# Antibody substitutions against a putative restriction endonuclease domain

The most distinctive residue of this site was a target aspartate at the end of a helix, cradled by backbone hydrogen bonds from an antibody loop. The target was a putative restriction endonuclease domain-containing protein from Gemmataceae, possibly just one domain of it, and the binder was an antibody Fv. All structures and binding effects here were computed from models, and none was measured.

Target sequence: MSTTATPKLMTAEEFLALPEDGVERWLIRGELREKRDTDMTRRNKPHSITEARLATRLGAWLATQPEPRGEVVCGEAGFILRRDPNTTAGVDVAVITAAQADQATDTTMIEGPPILIAEVLSPHDTQEEVADRVNEYLACGTPVVWVVSTYFRTVTVHRSGAAPVALDARDTLTGDPELPGFSCPVADLFR

Starting heavy and light chains: VH: EVQLVESGGGLVQPGGSLRLSCVASGLTGEPQPMSWVRQAPGKGLEWVSAIGRRGISTYYSDSVKGRFTISRDSSMNTLYLQMDSLRVEDTAVYFCARASPLSRRRRRLRGLVFEYWGQGTLVTVSS VL: QSVVTQPPSVSAAPGQKVTISCSGGSFNIGVSDVSWYQQLPGTAPKLLIYDNSERPSGIPDRFSGSKSGTSATLDITGLQTGDEADYYCGTWDYRLKAYVFGGGTKLTVL

Computed backbone of the complex, before any changes:
């Protein structure tokens, strides 16, 4: 085998038809990425608690917003972030618009980038994998991404064209301008 | 039985306006996305616009974008199409169509499926 | 013109089989399920096939659909004179964010 083959770009339909066989898969600009992760503890107790606390805080904030209001989604919510080429993601927590929640197409995937993606790190996430995901989320049009470390008890705020801002237990996580009026002491996510 | 009845068609001059209505009856279950589809005399079907089940998300063909506005009433049983800046090429029979979740299969990129159709209302745009 | 194309007409004798093609691209048929609609003369369209190959209740199994890549087909076997109609494929185009119909195929039963 002496030739190097160009990877075949995968459509969203082809991706959705892949078997559920314990291999984690996603698309980055049409290219299939796989990780054979047999660690069944990836969603451990601190991860689950922190994700739930964050989703609750965002939900409470969203309930104060004028109608029509968006939704908070969680639990590996599926997105088609961009087409041509296709990028898909299952995300821990996101905030979507009312229009995204009301999409007319009959699909289980949410179309387009959310307003916010929050990723709660697991023990098996490498720095390179997380950076790649964050960069792709921003490139697809999500204006802000939060990376939540249960180990360091921090939240790092990422925006395109800006240096990441790391927040710890002494800090307050704010959503301005993308989530107007959202505010959460970082310590409250980890207590 | 589900029935869709369109009304509001008629004769209008170019640059004029009309508002189409579609009243749905016999509905069971949750509201579904709805669409307007038109057919010029002797021509094929052309999709015009769609609206989500809650009336928030709207979609338009490029041929009508900026001129037509789709909406539905608070009961979700009546669909509207406000047509402004009408042109001769907008002359058509306008059908109301309702999406249906006929299948719960793994096909997660289904798009839209128009299960129910009205009989249409004629819009004629001429001088 | 539609981004999805169909032959303008097909014909065959009663009892025969016809195949109607529907050709599109990677942003419509390549990613979205295809529906087929029958329009009898002077009537509203009627859903004939959905999800590429599924039939609604009341549609006989001599109507069948399939999809491969960026193309779809409608097969009609045991052709009857009552099958004379215009046939349209339809699908969602994710680049245009719009529903698209093919140009339609007039079926004549000779």
């Amino acid at each position: 085998m002496s030739t190097t083959a160009t990877p075949k770009l995968m459509t969203a339909e082809e991706f959705l038809a892949l078997p559920e066989d314990g291999v984690e898969r996603w698309l980055i600009r049409g290219e299939l990425r796989e990780k054979r992760d047999t660690d069944m503890t990836r969603r451990n107790k601190p991860h689950s608690i922190t994700e739930a606390r964050l989703a609750t805080r965002l939900g409470a904030w969203l309930a104060t917003q004028p109608e029509p209001r968006g939704e908070v989604v969680c639990g590996e919510a599926g997105f088609i972030l961009r087409r041509d080429p296709n990028t898909t993601a299952g995300v821990d927590v996101a905030v979507i618009t009312a229009a995204q929640a009301d999409q007319a197409t009959d699909t289980t995937m949410i179309e387009g980038p959310p307003i916010l993606i929050a990723e709660v790190l697991s023990p098996h996430d490498t720095q390179e994998e997380v950076a790649d995901r964050v960069n792709e989320y921003l490139a697809c049009g999500t204006p802000v991404v939060w990376v939540v470390s249960t180990y360091f008890r921090t939240v790092t705020v990422h925006r395109s064209g800006a240096a990441p801002v790391a927040l710890d237990a002494r800090d307050t996580l704010t959503g301005d301008p993308e989530l107007p009026g959202f505010s959460c002491p970082v310590a409250d996510l980890f207590r | 039985e589900v029935q869709l009845v369109e009304s509001g068609g008629g004769l209008v001059q170019p640059g004029g306006s009309l508002r189409l209505s579609c009243v749905a009856s016999g509905l069971t279950g949750e509201p579904q996305p709805m669409s307007w589809v038109r057919q010029a005399p002797g021509k094929g079907l052309e999709w015009v616009s769609a609206i989500g089940r809650r009336g928030i998300s709207t979609y338009y063909s490029d041929s009508v974008k900026g001129r037509f506005t789709i909406s539905r009433d608070s009961s979700m049983n009546t669909l509207y199409l406000q047509m402004d800046s009408l042109r001769v090429e907008d002359t058509a029979v306008y059908f109301c169509a309702r999406a249906s979740p006929l299948s719960r299969r793994r096909r997660r990129l289904r798009g839209l499926v128009f299960e129910y159709w009205g009989q249409g209302t004629l819009v004629t745009v001429s001088s | 013109q539609s981004v999805v194309t169909q032959p303008p007409s097909v014909s065959a004798a009663p009892g025969q089989k016809v195949t109607i093609s529907c050709s599109g691209g990677s942003f419509n048929i390549g990613v979205s399920d295809v529906s087929w609609y029958q329009q009898l003369p002077g009537t509203a369209p009627k859903l004939l096939i959905y999800d590429n190959s599924e039939r609604p209740s009341g549609i006989p199994d001599r109507f069948s659909g399939s999809k491969s890549g960026t193309s779809a087909t409608l097969d009609i076997t045991g052709l009857q004179t009552g099958d004379e109609a215009d046939y349209y494929c339809g699908t969602w185009d994710y680049r245009l964010k719009a529903y698209v119909f093919g140009g339609g195929t007039k079926l004549t039963v000779l």

Numbering runs sequentially along each chain. Antibody residues are marked heavy or light, and all others belong to the target.

The cradled aspartate was D102, held by the backbone of heavy R53 through heavy S57 in CDR-H2. Heavy CDR-H3 reached A104, D106 and E13, while the light chain met T11, R83, D84 and T105. Each mutant was made from the best design so far, called the template, and compared with it.

## Light Y94L

Light Y94, in CDR-L3, lay against target R83. With leucine in its place, the mutant was expected to be a much weaker binder. It could not be placed reliably on the target, so its contacts were unknown. An aromatic face suits the flat, charged end of arginine, and leucine probably could not substitute for it.

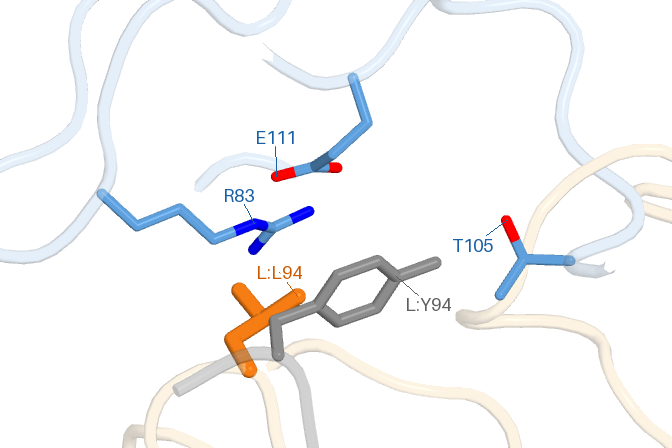
Light Y94L laid onto the template's pose near target R83, T105 and E111, with the old side chain gray, the new one orange and target residues blue. Each close-up shows one of several predicted models, with close polar atoms joined by dashes; only those that persist from model to model count as bonds in the text.

## Heavy G55F

Heavy G55 gave a backbone hydrogen bond to D102 from within CDR-H2. Phenylalanine here was expected to make a far weaker binder, and no dependable bound structure emerged. Glycine permits backbone angles that other residues resist, so the substitution may have distorted the turn around the aspartate, or simply crowded it.

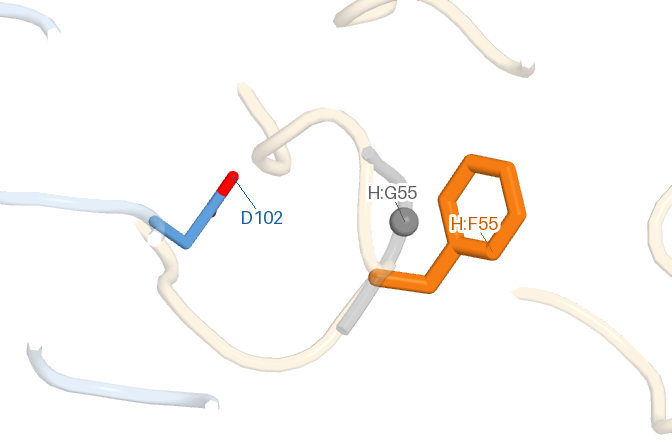
Heavy G55F beside target D102.

## Heavy S57Y

Heavy S57 touched A99 and D102 and bonded to the latter through its backbone. The tyrosine mutant was expected to be a much weaker binder, with its position on the target left uncertain. The loop ran close to the helix here, and a large ring probably did not fit.

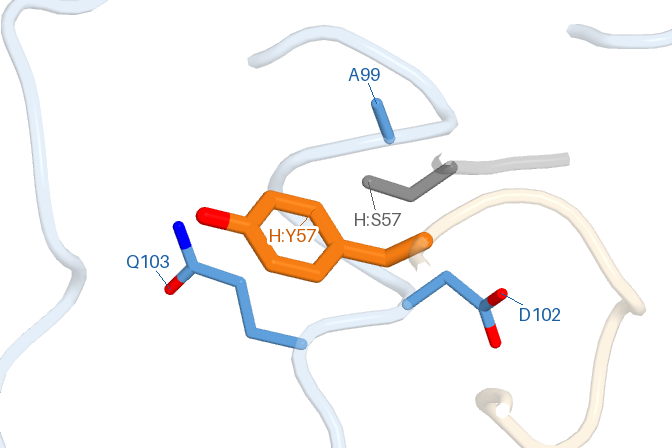
Heavy S57Y with target A99, D102 and Q103.

## Heavy I56G

Heavy I56 rested against P68, A98, A99 and D102, and its backbone also bonded to D102. Removing the side chain gave what was expected to be a far weaker binder, with no trustworthy binding arrangement. Glycine could still offer the backbone bond in principle, so the likely costs were lost hydrophobic contact and a looser loop.

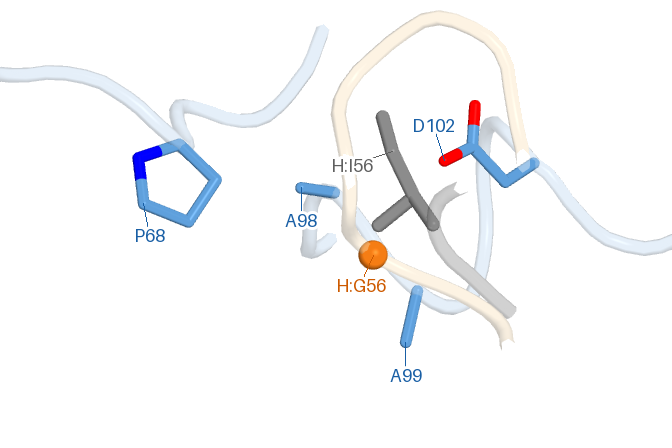
Heavy I56G with target P68, A98, A99 and D102.

## Heavy L109M

Heavy L109, in CDR-H3, leaned on the acidic E13. The methionine mutant was expected to be a stronger binder and became the template.

The new side chain contacted L16, I80 and T107, and heavy R108 gained a hydrogen bond between its backbone and that of T108. These less polar surroundings suit methionine well, and the gain may have reflected better seating of the loop as much as the side chain itself.

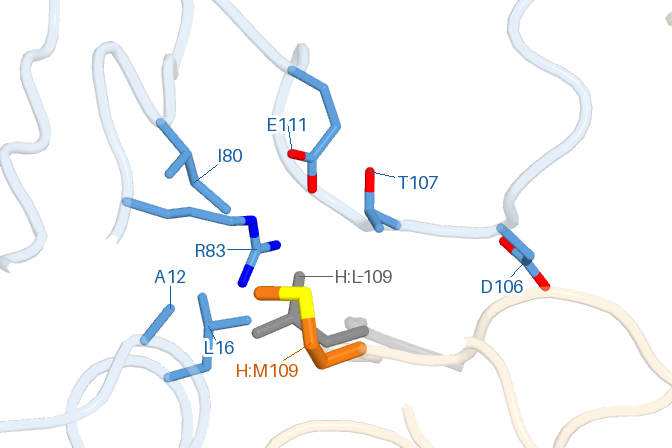
Heavy L109M among target residues including L16, I80 and T107.

## Light G30R

Light G30, in CDR-L1, only grazed E13. With arginine there, the mutant was expected to be about as strong a binder as the template, and it was not kept. The arginine touched T11 and formed a salt bridge with E14. Exposed charge pairs often yield little, because ordering a long side chain and displacing water offset the attraction.

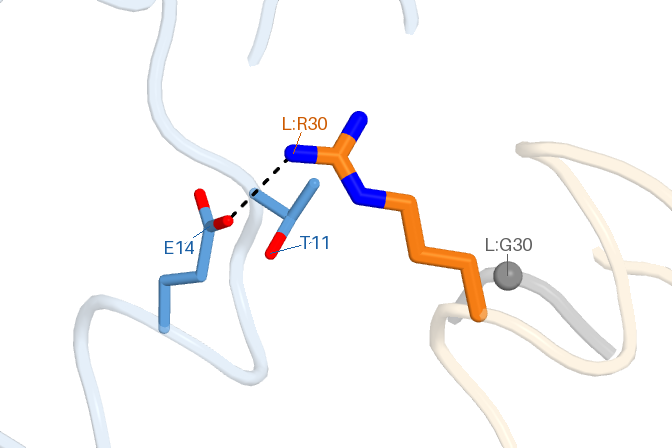
Light G30R near target T11 and E14.

## Light V31K

The neighbouring light V31 sat against T11. A much weaker binder was expected when it became lysine.

The lysine touched E13 but brought its positive charge close to R83. Elsewhere, heavy R107 lost a hydrogen bond to the L16 backbone, heavy R108 lost contact with D106, and heavy S57 traded its packing against A99 for a hydrogen bond to that residue's backbone. Repulsion and added length may have shifted the antibody as a whole.

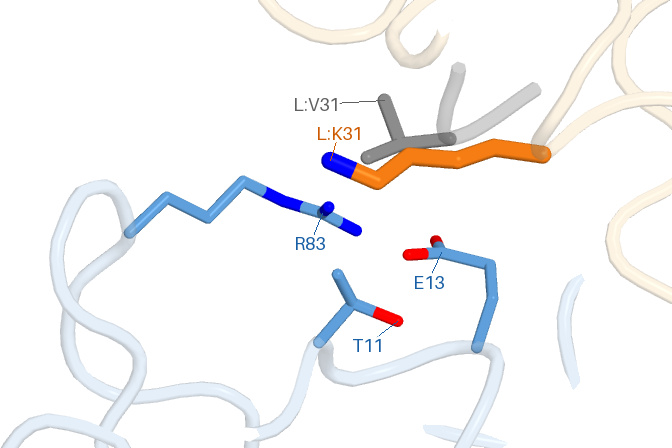
Light V31K with target T11, E13 and R83.

## Heavy L112G

Heavy L112, in CDR-H3, covered A104, as did heavy P33 and heavy Y59. The glycine mutant was expected to be a far weaker binder and had no well-defined placement. Deleting the leucine probably opened a gap around the target's methyl group and made CDR-H3 more mobile.

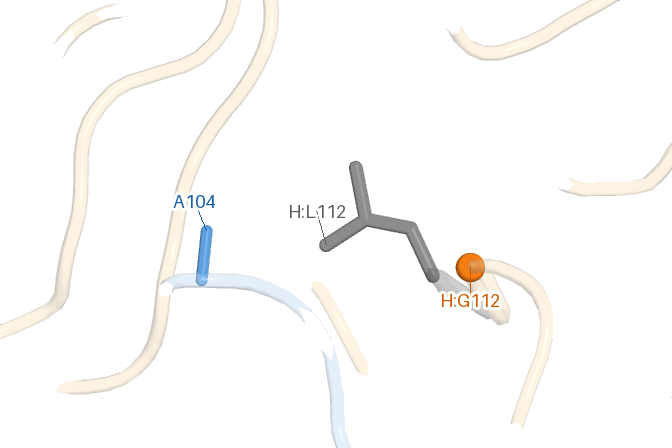
Heavy L112G laid onto the template's pose beside target A104.

## Heavy R54L

In the template, heavy R54 formed a salt bridge with E71, lay along D102 and bonded to it through the backbone. Leucine was expected to give a much weaker binder, and the modelled complex was too uncertain to interpret. Losing a positive charge between acidic residues was a plausible cause.

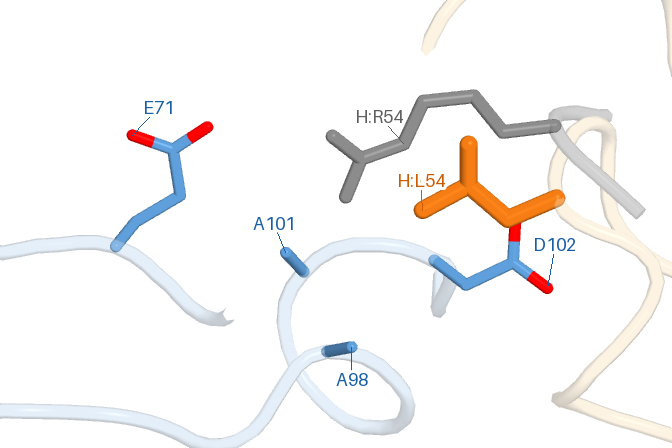
Heavy R54L with target E71, A98, A101 and D102.

## Heavy G52S

Heavy G52, in CDR-H2, made only glancing contact with D102 and A104. The serine mutant was expected to be a weaker binder.

Yet the serine hydrogen-bonded to both the side chain and backbone of D102, and touched Q103 and A104. Heavy S57 meanwhile lost its packing against A99 and D102 and its own backbone bond to D102, bonding instead to their backbones, while light V31 gained contact with E13. The new bonds apparently came at the price of disturbing a better arrangement.

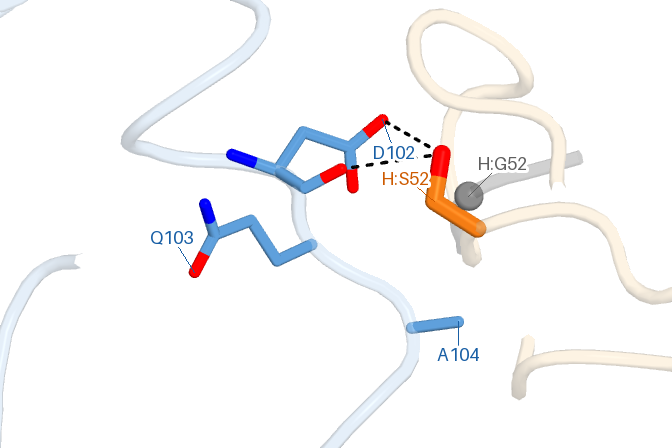
Heavy G52S with target D102, Q103 and A104.

## Heavy S57A

Heavy S57 still lay against A99 and D102, with its backbone bonded to the aspartate. Trimming it to alanine was expected to produce a stronger binder, and this mutant became the template, retaining heavy L109M.

Alanine kept the same contacts, so they did not explain the gain. Together with the tyrosine result, it suggested a tight space where a methyl group fitted and a hydroxyl was unnecessary.

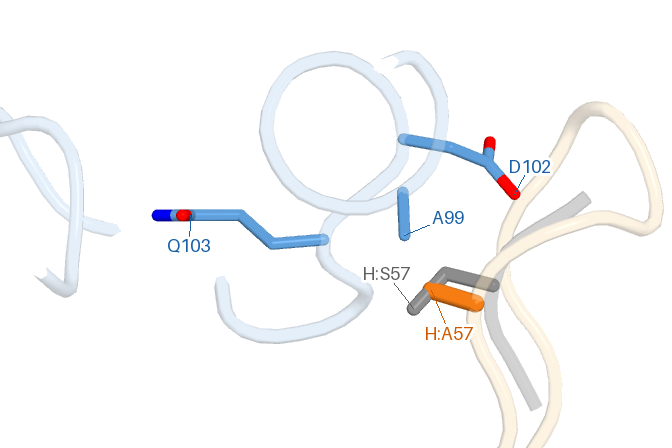
Heavy S57A with target A99, D102 and Q103.

## Heavy R110N

Heavy R110, in CDR-H3, engaged D106 through side-chain packing, a salt bridge and a hydrogen bond between their backbones. The asparagine mutant was expected to be a comparable binder, and the template stayed. The salt bridge disappeared while the packing and backbone bond survived, implying that the charge contributed little here.

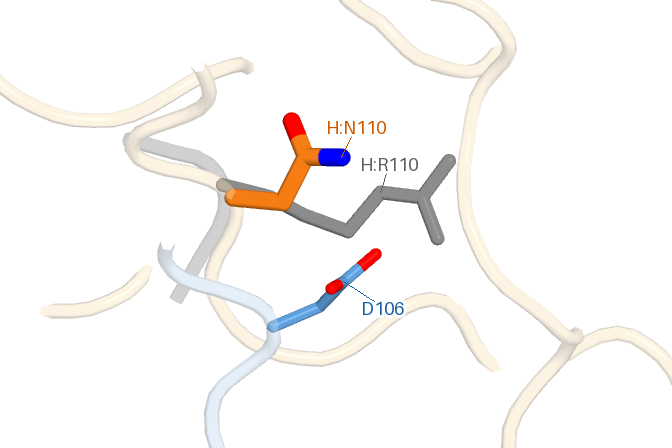
Heavy R110N beside target D106.

## Heavy M109T

Heavy M109 contacted L16, I80 and T107. Threonine was expected to leave the binder neither stronger nor weaker, so methionine remained.

Threonine kept only the T107 contact. Reaching L16 and I80 therefore seemed dispensable. Methionine and threonine both met T107 whereas leucine had faced E13, which pointed to placement in the loop mattering more than hydrophobic size.

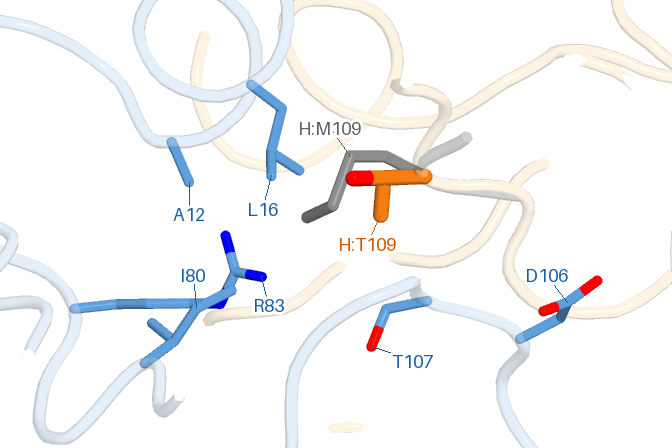
Heavy M109T among target residues including L16, I80 and T107.

## Light V31A

Light V31 still rested on T11. The alanine mutant was expected to be a stronger binder and became the template, carrying both heavy-chain substitutions with it.

Alanine gave up T11 and just brushed R83. The added contacts lay elsewhere: heavy R106 made a backbone hydrogen bond to T108, and the salt bridge between heavy R54 and E71, which came and went among the models, returned. A small neutral residue may have let the heavy chain settle better, consistent with the disruption seen with lysine.

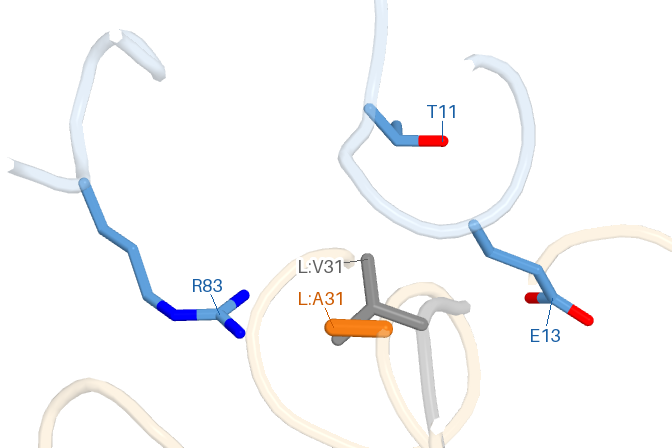
Light V31A with target T11, E13 and R83.

## Heavy R107K

Heavy R107, in CDR-H3, hydrogen-bonded to the backbones of L16 and L18 and lay against E20 in a salt bridge. With lysine, an equally strong binder was expected, more or less, and arginine was retained. Lysine preserved those interactions and also touched L16, suggesting that either long, positive hydrogen-bond donor served.

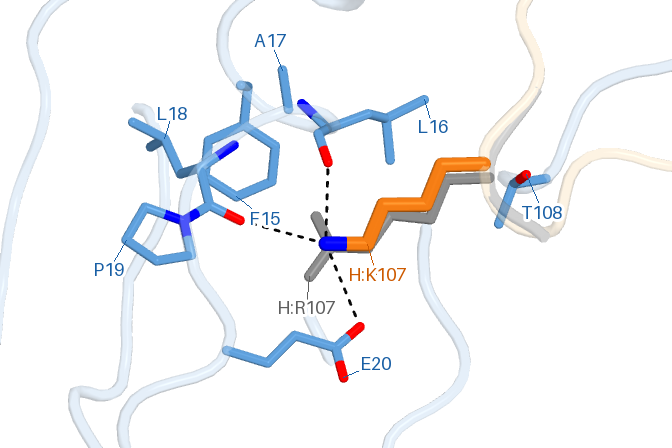
Heavy R107K among target residues including L16, L18 and E20.

## The resulting design

The best design overall was heavy S57A + heavy L109M + light V31A. It was expected to be a much stronger binder than the starting antibody, and its interface was modelled with confidence.

Final heavy and light chains: VH: EVQLVESGGGLVQPGGSLRLSCVASGLTGEPQPMSWVRQAPGKGLEWVSAIGRRGIATYYSDSVKGRFTISRDSSMNTLYLQMDSLRVEDTAVYFCARASPLSRRRRRMRGLVFEYWGQGTLVTVSS VL: QSVVTQPPSVSAAPGQKVTISCSGGSFNIGASDVSWYQQLPGTAPKLLIYDNSERPSGIPDRFSGSKSGTSATLDITGLQTGDEADYYCGTWDYRLKAYVFGGGTKLTVL

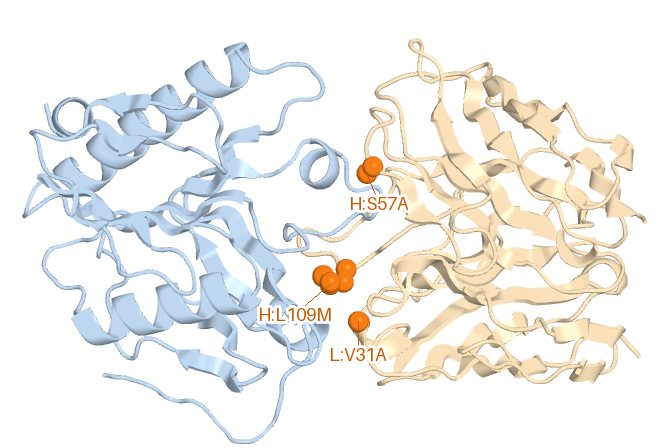
The final complex, with the target pale blue, the antibody pale orange and the side chains that differ from the start as orange spheres.

## What this target wants from a binder

The predictions favored an undisturbed CDR-H2 backbone around D102, with glycine at heavy 52 and 55, arginine at heavy 54 near E71, hydrophobic isoleucine at heavy 56 and small alanine at heavy 57. They also favored leucine at heavy 112 over A104, tyrosine at light 94 against R83 and alanine at light 31.

Along D106 to T108, backbone pairing appeared to matter more than side-chain identity: heavy 109 accepted methionine or threonine, and heavy 110 arginine or asparagine. Heavy 107 accepted either arginine or lysine near E20.

The models argued against adding bulk around D102, removing the hydrophobic side chains at heavy 56 and 112, replacing heavy R54 or light Y94 with leucine, and placing lysine at light 31 near R83. An extra salt bridge or hydrogen bond was not in itself enough to improve predicted binding.